# Minibinder substitutions against PaaI

The target was acyl-coenzyme A thioesterase PaaI.

Target sequence: MEDLIRFFKKDRFAVHSGIELLEAAPGYAKARMEIKENHLNALGAVQGGAIFTLADLAFAAASNAYGIAAVGINSNISFVKAATKGTLTAEAKETSINPKIATYTVNITDDEGDLIAIFMGMVYRKKFTLNFSEA

Starting binder: QSPREFLMEYFNVSSEQDLNLRAQQYLLQAIQRPDFNRYFDEWFREEYGEGEDGEYSDEGYDEDVEIEDPQEFFYSLAYYLIRKEAQQ

Modelled complex:
């Protein structure tokens, strides 16, 4: 877990966006993003791209935590409620897995526990293993 | 006819967003089928397994194949599986 979290701190875009990976295990991950001015669109709501980036990082962590390289091949996001302040939390959970393909749902919630967005993603699982200890 | 063009017609959709959702729904069910791994290996071998000179073996496909276009990977897989389903 800690090696995987350290590995994902090398994601310069996520770090610049203020995204922090809190937990990662095979099939599960949790990440958060404190909302700052640079996340907001012209109407004062968090940009969908920032929410997508938060969800995508949690998705990548959960899918790659097995130590087998997993490449995202499909995803979508549905925005449920606007967010303007506080902290967003993304919780990725595996919904199915076989030797080739795995699928994940990521729920993004605000500080009140309200659903902000739902992300669904699919990975192709390579036969190649990852080494997180050298990060 | 490209995989995207076929799938838009097959699902009777006209937007990329609808195509993506319908293809995702299809694949979520298809990956649960007992024959999925066999058809995946057949498809993958056809798309990535042959060398430049046409030599090919079932054990010889690259383990670390680079996926240059993940979205085309996704749609091409769905396209293949739908066509195989129609042959049954």
């Amino acid at each position: 877990m800690e090696d995987l979290i350290r590995f994902f701190k090398k994601d310069r875009f996520a770090v610049h966006s203020g995204i922090e990976l809190l937990e990662a295990a095979p099939g599960y991950a949790k990440a958060r993003m404190e909302i700052k001015e640079n996340h907001l669109n012209a109407l004062g709501a968090v940009q969908g791209g920032a929410i997508f980036t938060l969800a995508d990082l949690a998705f990548a962590a959960a899918s790659n935590a097995y130590g087998i390289a997993a490449v995202g091949i499909n995803s979508n996001i549905s925005f449920v409620k606007a967010a303007t302040k506080g902290t967003l939390t993304a919780e990725a959970k595996e919904t199915s897995i076989n030797p080739k393909i795995a699928t994940y749902t990521v729920n993004i919630t605000d500080d009140e526990g309200d659903l902000i967005a739902i992300f669904m993603g699919m990975v192709y699982r390579k036969k190649f293993t990852l080494n997180f200890s050298e990060a | 006819q490209s995989p995207r063009e076929f799938l838009m017609e097959y699902f009777n959709v006209s937007s990329e967003q609808d195509l993506n959702l319908r293809a995702q729904q299809y694949l979520l069910q298809a990956i649960q089928r007992p024959d999925f791994n066999r058809y995946f290996d057949e498809w993958f071998r056809e798309e990535y397994g042959e060398g430049e000179d046409g030599e090919y073996s079932d054990e010889g496909y690259d383990e670390d194949v680079e996926i240059e276009d993940p979205q085309e990977f996704f749609y091409s897989l769905a396209y293949y599986l739908i066509r195989k389903e129609a042959q049954q």

Every structure here was predicted, and every binding outcome was computed from those structures, not measured.

## Helices 2 and 3 against the target's strands and loop

The first candidate changed binder asparagine 20 to aspartate, glutamine 24 to phenylalanine and aspartate 62 to glutamate. Asn20 had hydrogen-bonded to target Asn74 and the Ser75 backbone, Gln24 to target Asn74 and Asn76, and Asp62 had no regular partner. Relative to the start, predicted binding improved, and this became the working design. Phe24 lay against target Asn74, Thr103, Met120, Gly121 and Met122, Glu62 reached target Lys127, and Asp20 only grazed Asn74. Covering the largely nonpolar patch with a ring may have outweighed the lost hydrogen bonds, although no substitution was isolated.

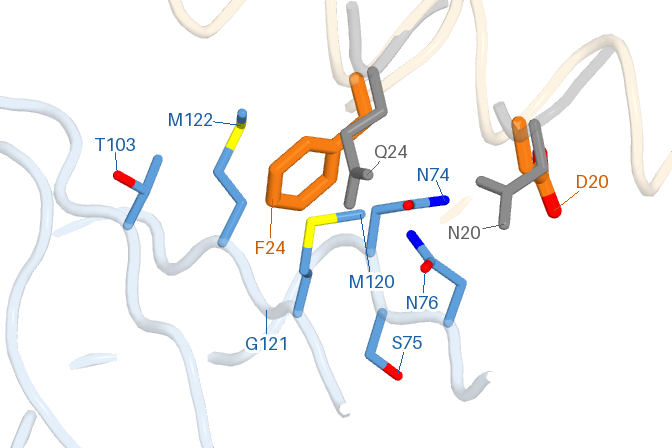
Glutamine 24 to phenylalanine and asparagine 20 to aspartate, with old side chains gray, new ones orange, and target residues, including Asn74, Met120 and Met122, blue. Dashes in these pictures mark polar contacts in a single prediction; some don't hold up in repeat predictions, and the text doesn't count them.

Next came phenylalanine 36 to methionine, phenylalanine 44 to tryptophan and glutamate 66 to threonine. Phe36 had touched target Asn98, Lys100 and Ile101, Phe44 target Tyr124, and Glu66 nothing consistently. Against the working design, the candidate lost heavily on predicted binding. Met36 left the target loop, Trp44 only brushed Tyr124, and binder Phe40 lost that tyrosine, suggesting a disrupted aromatic cluster.

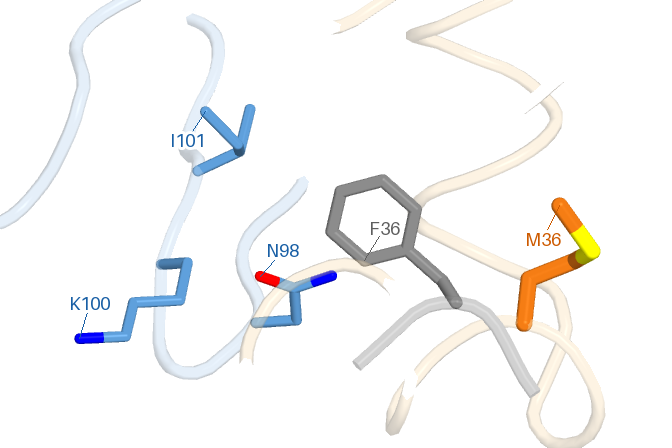
Phenylalanine 36 to methionine, with target Asn98, Lys100 and Ile101.

Glutamine 32 to histidine was combined with glutamate 46 to glutamine and aspartate 58 to glutamine. Only Gln32 had reached the target, grazing Ser96. Modelled affinity seemed about the same, and the working design stayed. His32 also grazed Ser96, and the others remained outside the interface.

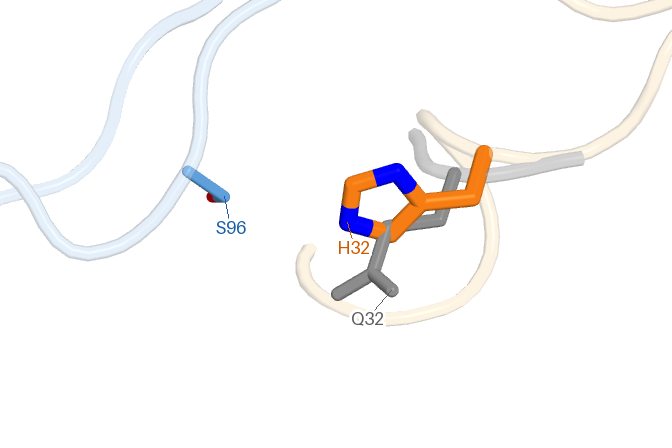
Glutamine 32 to histidine, with target Ser96.

Another candidate changed leucine 27 to valine, asparagine 37 to isoleucine and glutamine 71 to tyrosine. Leu27 had rested on target Met122, while Asn37 skimmed target Asn98 through Lys100 and Gln71 target Ile73. Predicted binding deteriorated sharply. The binder could not be placed reliably, leaving no contacts to explain why.

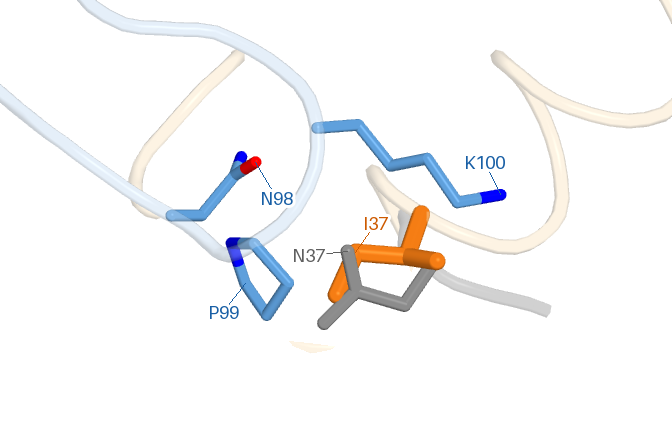
Asparagine 37 to isoleucine, with target Asn98, Pro99 and Lys100.

Isoleucine 31 to methionine was tried alone. Ile31 had touched target Ile101 and made a backbone hydrogen bond to target Asn98. Against the working design, it lost by a wide margin on computed binding. Met31 met target Ser96, Ile101 and Thr103, but the hydrogen bond disappeared, as did contacts from binder Phe36 and Phe40. In this background the longer side chain apparently shifted the binder, and new contacts with target Lys100 and Lys127 did not compensate.

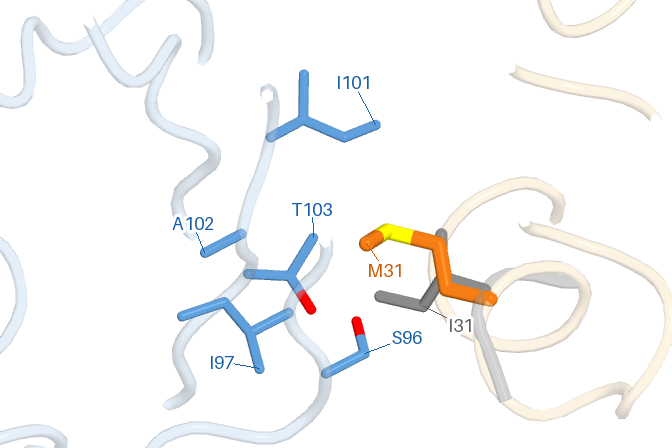
Isoleucine 31 to methionine, with the old binder laid onto the new pose, near target Ser96, Ile101 and Thr103.

Glutamine 32 to histidine returned alone, at the light contact with target Ser96. Predicted affinity appeared unchanged, and it was not adopted. The contact stayed marginal.

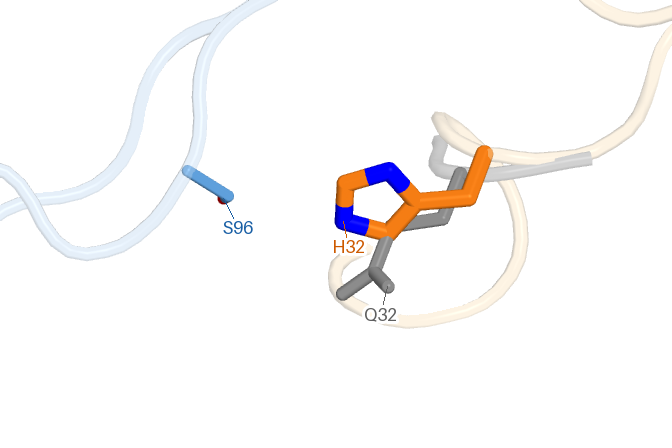
Glutamine 32 to histidine beside target Ser96.

## The amino terminus and the middle of helix 2

Glutamine 1 to methionine altered a residue with no lasting target partner. Relative to the working design, predicted binding deteriorated. Met1 had no partner either, so the contacts offered no explanation.

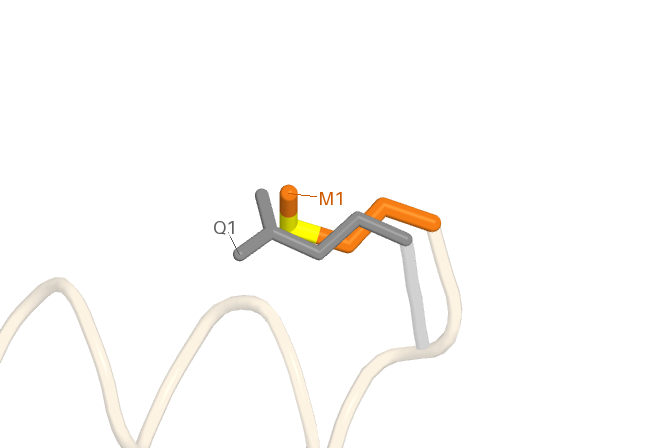
Glutamine 1 to methionine, with no target residue close enough to draw.

Leucine 28 to lysine replaced a side chain lying against target Thr103. The candidate won on predicted binding and became the working design. Lys28 kept that contact, binder Ile31 gained target Ser96, Ile97 and Asn98, and binder Phe74 lost target Ile73. Lysine's hydrocarbon stem may have preserved the packing while its charged tip suited the polar surroundings.

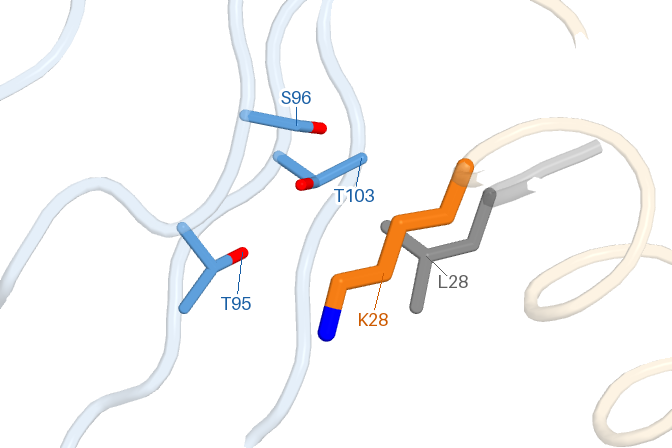
Leucine 28 to lysine, with target Thr95, Ser96 and Thr103.

## Helices 2 and 5 across the target's sheet

Aspartate 20 to tryptophan came with lysine 28 to serine and tyrosine 61 to asparagine. The old residues had touched target Asn74 (lightly), Thr103 and Lys127, respectively. Modelled affinity seemed far lower than the working design's. Trp20 spread over target Asn74 through Asn76 and Met120, and Ser28 hydrogen-bonded to target Ser96 and Thr103. However, Asn61 lost Lys127 and binder Phe36 lost target Lys100, which may have cost more than the new contacts supplied.

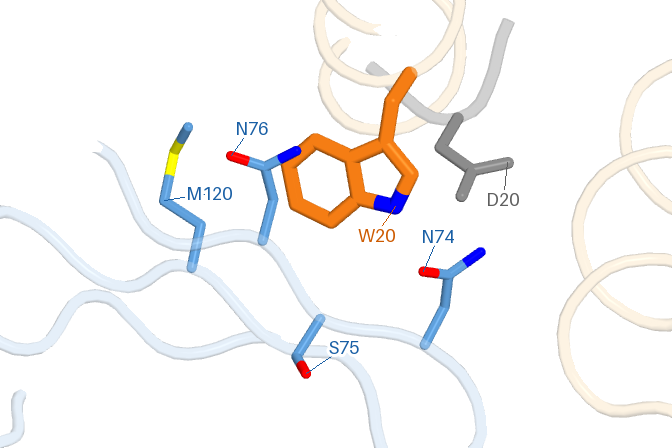
Aspartate 20 to tryptophan, with target Asn74, Ser75, Asn76 and Met120.

The next candidate changed glutamine 32 to alanine, phenylalanine 73 to glutamate and leucine 77 to arginine. Gln32 had brushed target Ser96, Phe73 had covered target Ile73 and Tyr124, and Leu77 target Ile101. Predicted binding deteriorated greatly. No dependable placement emerged, plausibly because charges now faced a nonpolar surface.

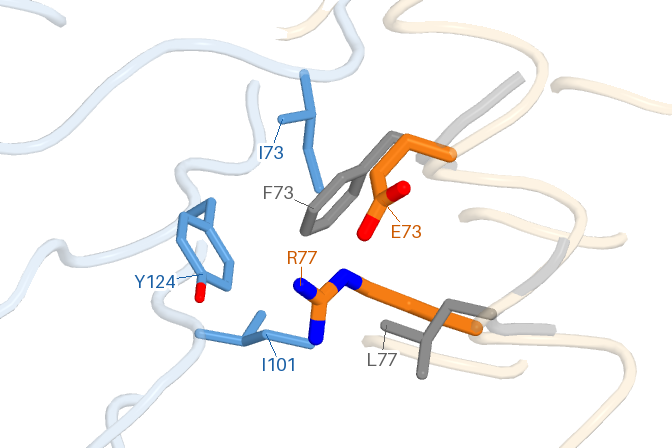
Leucine 77 to arginine and phenylalanine 73 to glutamate, with target Ile73, Ile101 and Tyr124.

Phenylalanine 24 to asparagine accompanied lysine 28 to glutamate and phenylalanine 74 to tyrosine. Phe24 had covered target Thr103 and Met120 through Met122, Lys28 target Thr103, and Phe74 target Asn74 and Met122. Against the working design, this lost heavily on predicted binding. The binder's position was uncertain, though reduced nonpolar cover around Met122 was a possible cause.

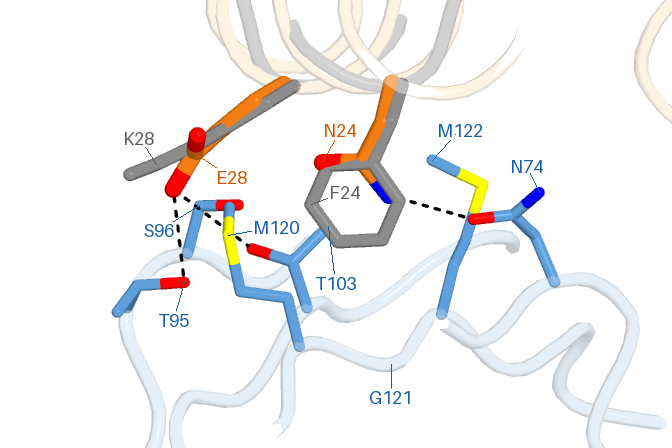
Phenylalanine 24 to asparagine and lysine 28 to glutamate, with target Thr103, Met120 and Met122.

Glutamine 25 to tyrosine, isoleucine 31 to leucine and asparagine 37 to methionine followed. Gln25 had grazed target Met120, Ile31 had engaged target Ser96 through Asn98 and Ile101, and Asn37 had skimmed the adjoining loop. Computed affinity seemed about the same, and none was kept. Leu31 preserved isoleucine's contacts, while Tyr25 made none consistently. Met37 settled against target Pro99 and Lys100, but binder Phe36 and Asp41 lost that lysine, and binder Glu59 gained a salt bridge to target Lys127. The gains and losses perhaps cancelled.

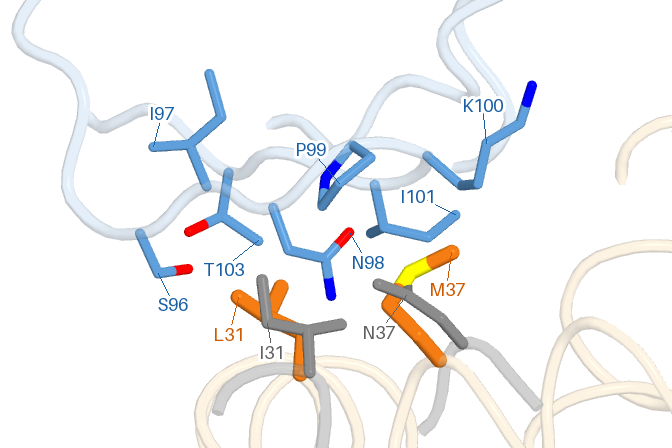
Isoleucine 31 to leucine and asparagine 37 to methionine, with target Ser96 through Ile101.

Phenylalanine 24 to glutamine came with lysine 28 to glutamine and asparagine 37 to aspartate. The old residues had met the target's methionine patch, Thr103 and, faintly, Asn98 through Lys100. Predicted binding fell far below the working design's. Gln24 hydrogen-bonded to target Asn74 and retained both methionines but lost Thr103 and Gly121. Gln28 kept Thr103, and Asp37 hydrogen-bonded to Asn98 and touched Pro99. Losing the ring was a likely contributor, though it was not tested alone.

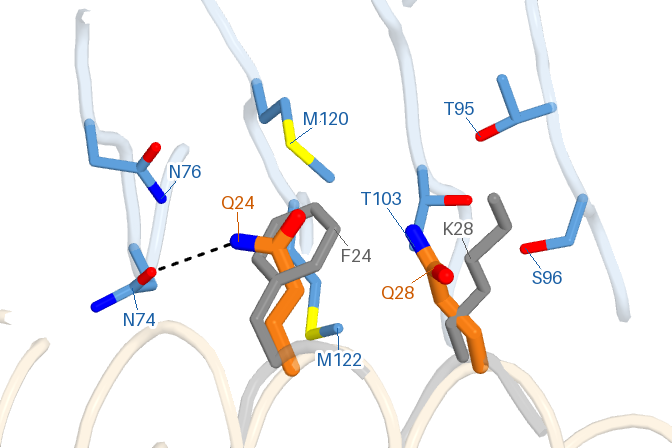
Phenylalanine 24 to glutamine and lysine 28 to glutamine, with target Asn74, Thr103, Met120 and Met122.

Aspartate 20 to tyrosine joined aspartate 64 to isoleucine and phenylalanine 74 to asparagine. Asp20 had grazed target Asn74, Asp64 had touched target Lys126 and Phe128, and Phe74 target Asn74 and Met122. The candidate lost by a large margin on modelled binding. Binder Tyr20 and Asn74 both hydrogen-bonded to the target's Asn74. Ile64 moved to target Tyr124, which binder Phe73 lost, and binder Phe36 lost target Lys100. Added hydrogen bonds apparently did not replace aromatic packing.

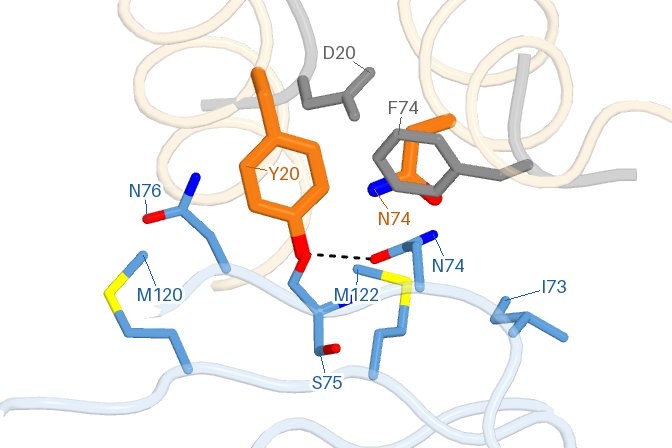
Aspartate 20 to tyrosine and phenylalanine 74 to asparagine, with target Ile73 through Asn76, Met120 and Met122.

## The acidic flank and the aromatic cluster

Aspartate 58 to glutamine removed a charge outside the interface. Predicted affinity seemed to match that of the working design, which was retained. Gln58 likewise found no target partner.

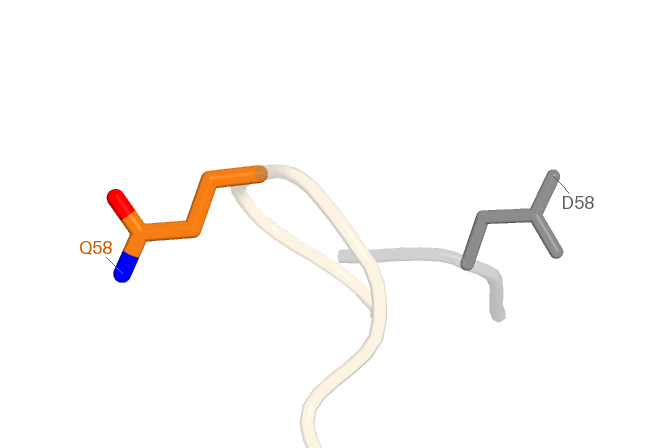
Aspartate 58 to glutamine, with the old binder laid onto the new pose and no target residue nearby.

Phenylalanine 40 to glutamate was tried with proline 70 to lysine and phenylalanine 73 to tyrosine. Phe40 had touched target Lys100, Ile101 and Tyr124, Pro70 target Ile73, and Phe73 target Ile73 and Tyr124. Computed binding deteriorated severely. The complex could not be modelled with confidence, perhaps because all three nonpolar contacts became more polar.

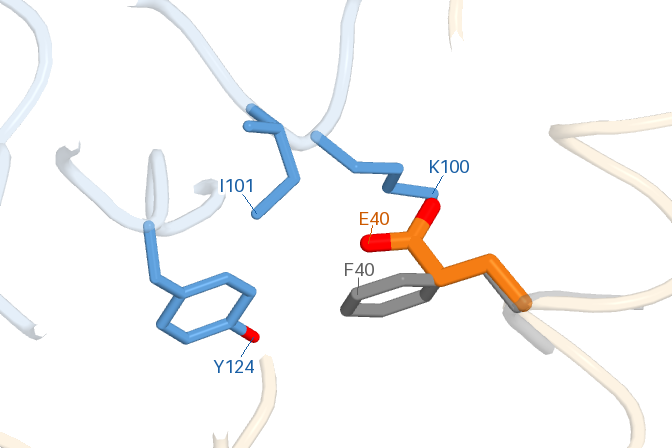
Phenylalanine 40 to glutamate, with the variant laid onto the earlier pose, near target Lys100, Ile101 and Tyr124.

Glutamate 50 to glycine changed a helix 3 residue with no persistent target contact. It roughly tied on predicted binding and was not carried forward. Gly50 also stayed clear of the interface.

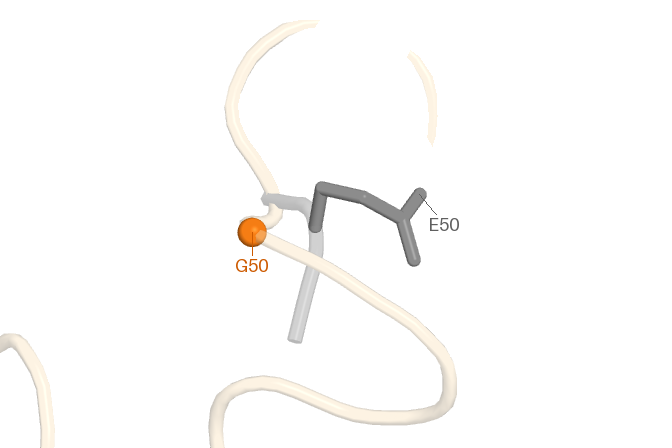
Glutamate 50 to glycine, with no target residue close enough to draw.

## Helix 2 beside target Ser96

Isoleucine 31 to methionine and glutamine 32 to histidine were combined with glutamate 66 to aspartate. Ile31 had contacted target Ser96 through Asn98 and Ile101, Gln32 had grazed Ser96, and Glu66 had no partner. Predicted affinity seemed higher than the working design's, and all three were kept. Met31 retained those contacts and the backbone hydrogen bond to Asn98, His32 hydrogen-bonded to Ser96, and Asp66 stayed unengaged. Binder Phe74 regained target Ile73, while binder Phe40 lost target Ile101. Methionine alone had fared far worse and histidine alone had tied, both before Lys28 was present, so their effects probably depended on their neighbours.

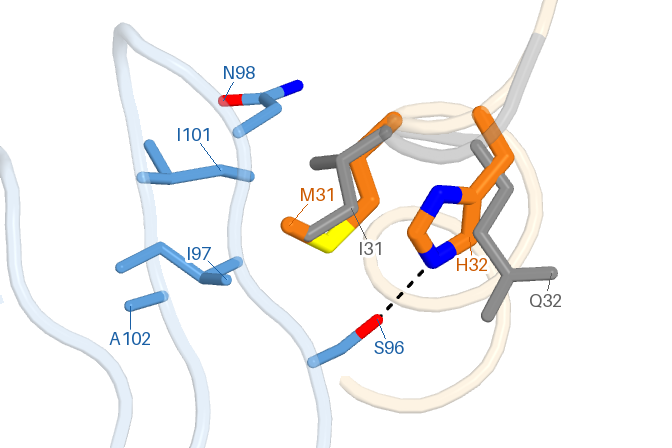
Isoleucine 31 to methionine and glutamine 32 to histidine, with target Ser96, Ile97, Asn98 and Ile101.

## The whole interface

That candidate was the best overall, with a confidently modelled interface and far better predicted binding than the start. It carried Asp20, Phe24, Lys28, Met31, His32, Glu62 and Asp66.

Final binder: QSPREFLMEYFNVSSEQDLDLRAFQYLKQAMHRPDFNRYFDEWFREEYGEGEDGEYSDEGYEEDVDIEDPQEFFYSLAYYLIRKEAQQ

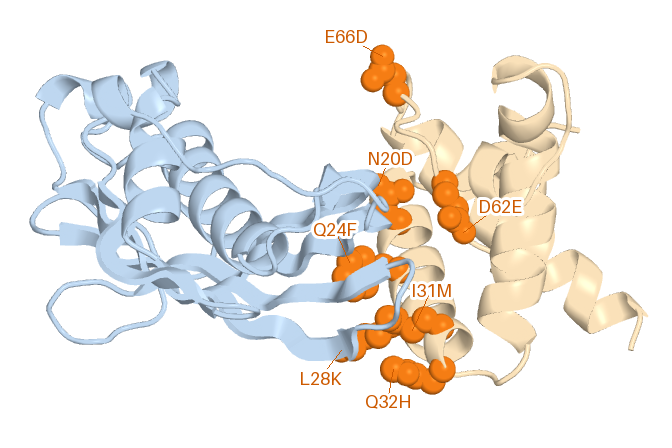
The final complex, with the target pale blue, the binder pale orange and side chains that differ from the start as orange spheres.

The predictions favored nonpolar cover over the target's strands: binder Phe24 on Thr103 and Met120 through Met122, binder Leu27 and Phe74 on Met122, and binder Phe73 on Ile73 and Tyr124. They also favored keeping binder Phe36, Phe40 and Phe44 around the target's Lys100 loop and Tyr124.

At the rim, they favored lysine over leucine at binder position 28, and a nonpolar residue at 31 that preserved the backbone hydrogen bond to target Asn98. Polar partners completed the interface: binder His32 with target Ser96, Asp41 with target Lys100 and Glu62 with target Lys127. They argued against combinations that put charged or small polar residues in place of the interface phenylalanines, and extra contacts from a large ring at binder position 20 did not rescue candidates that lost packing elsewhere.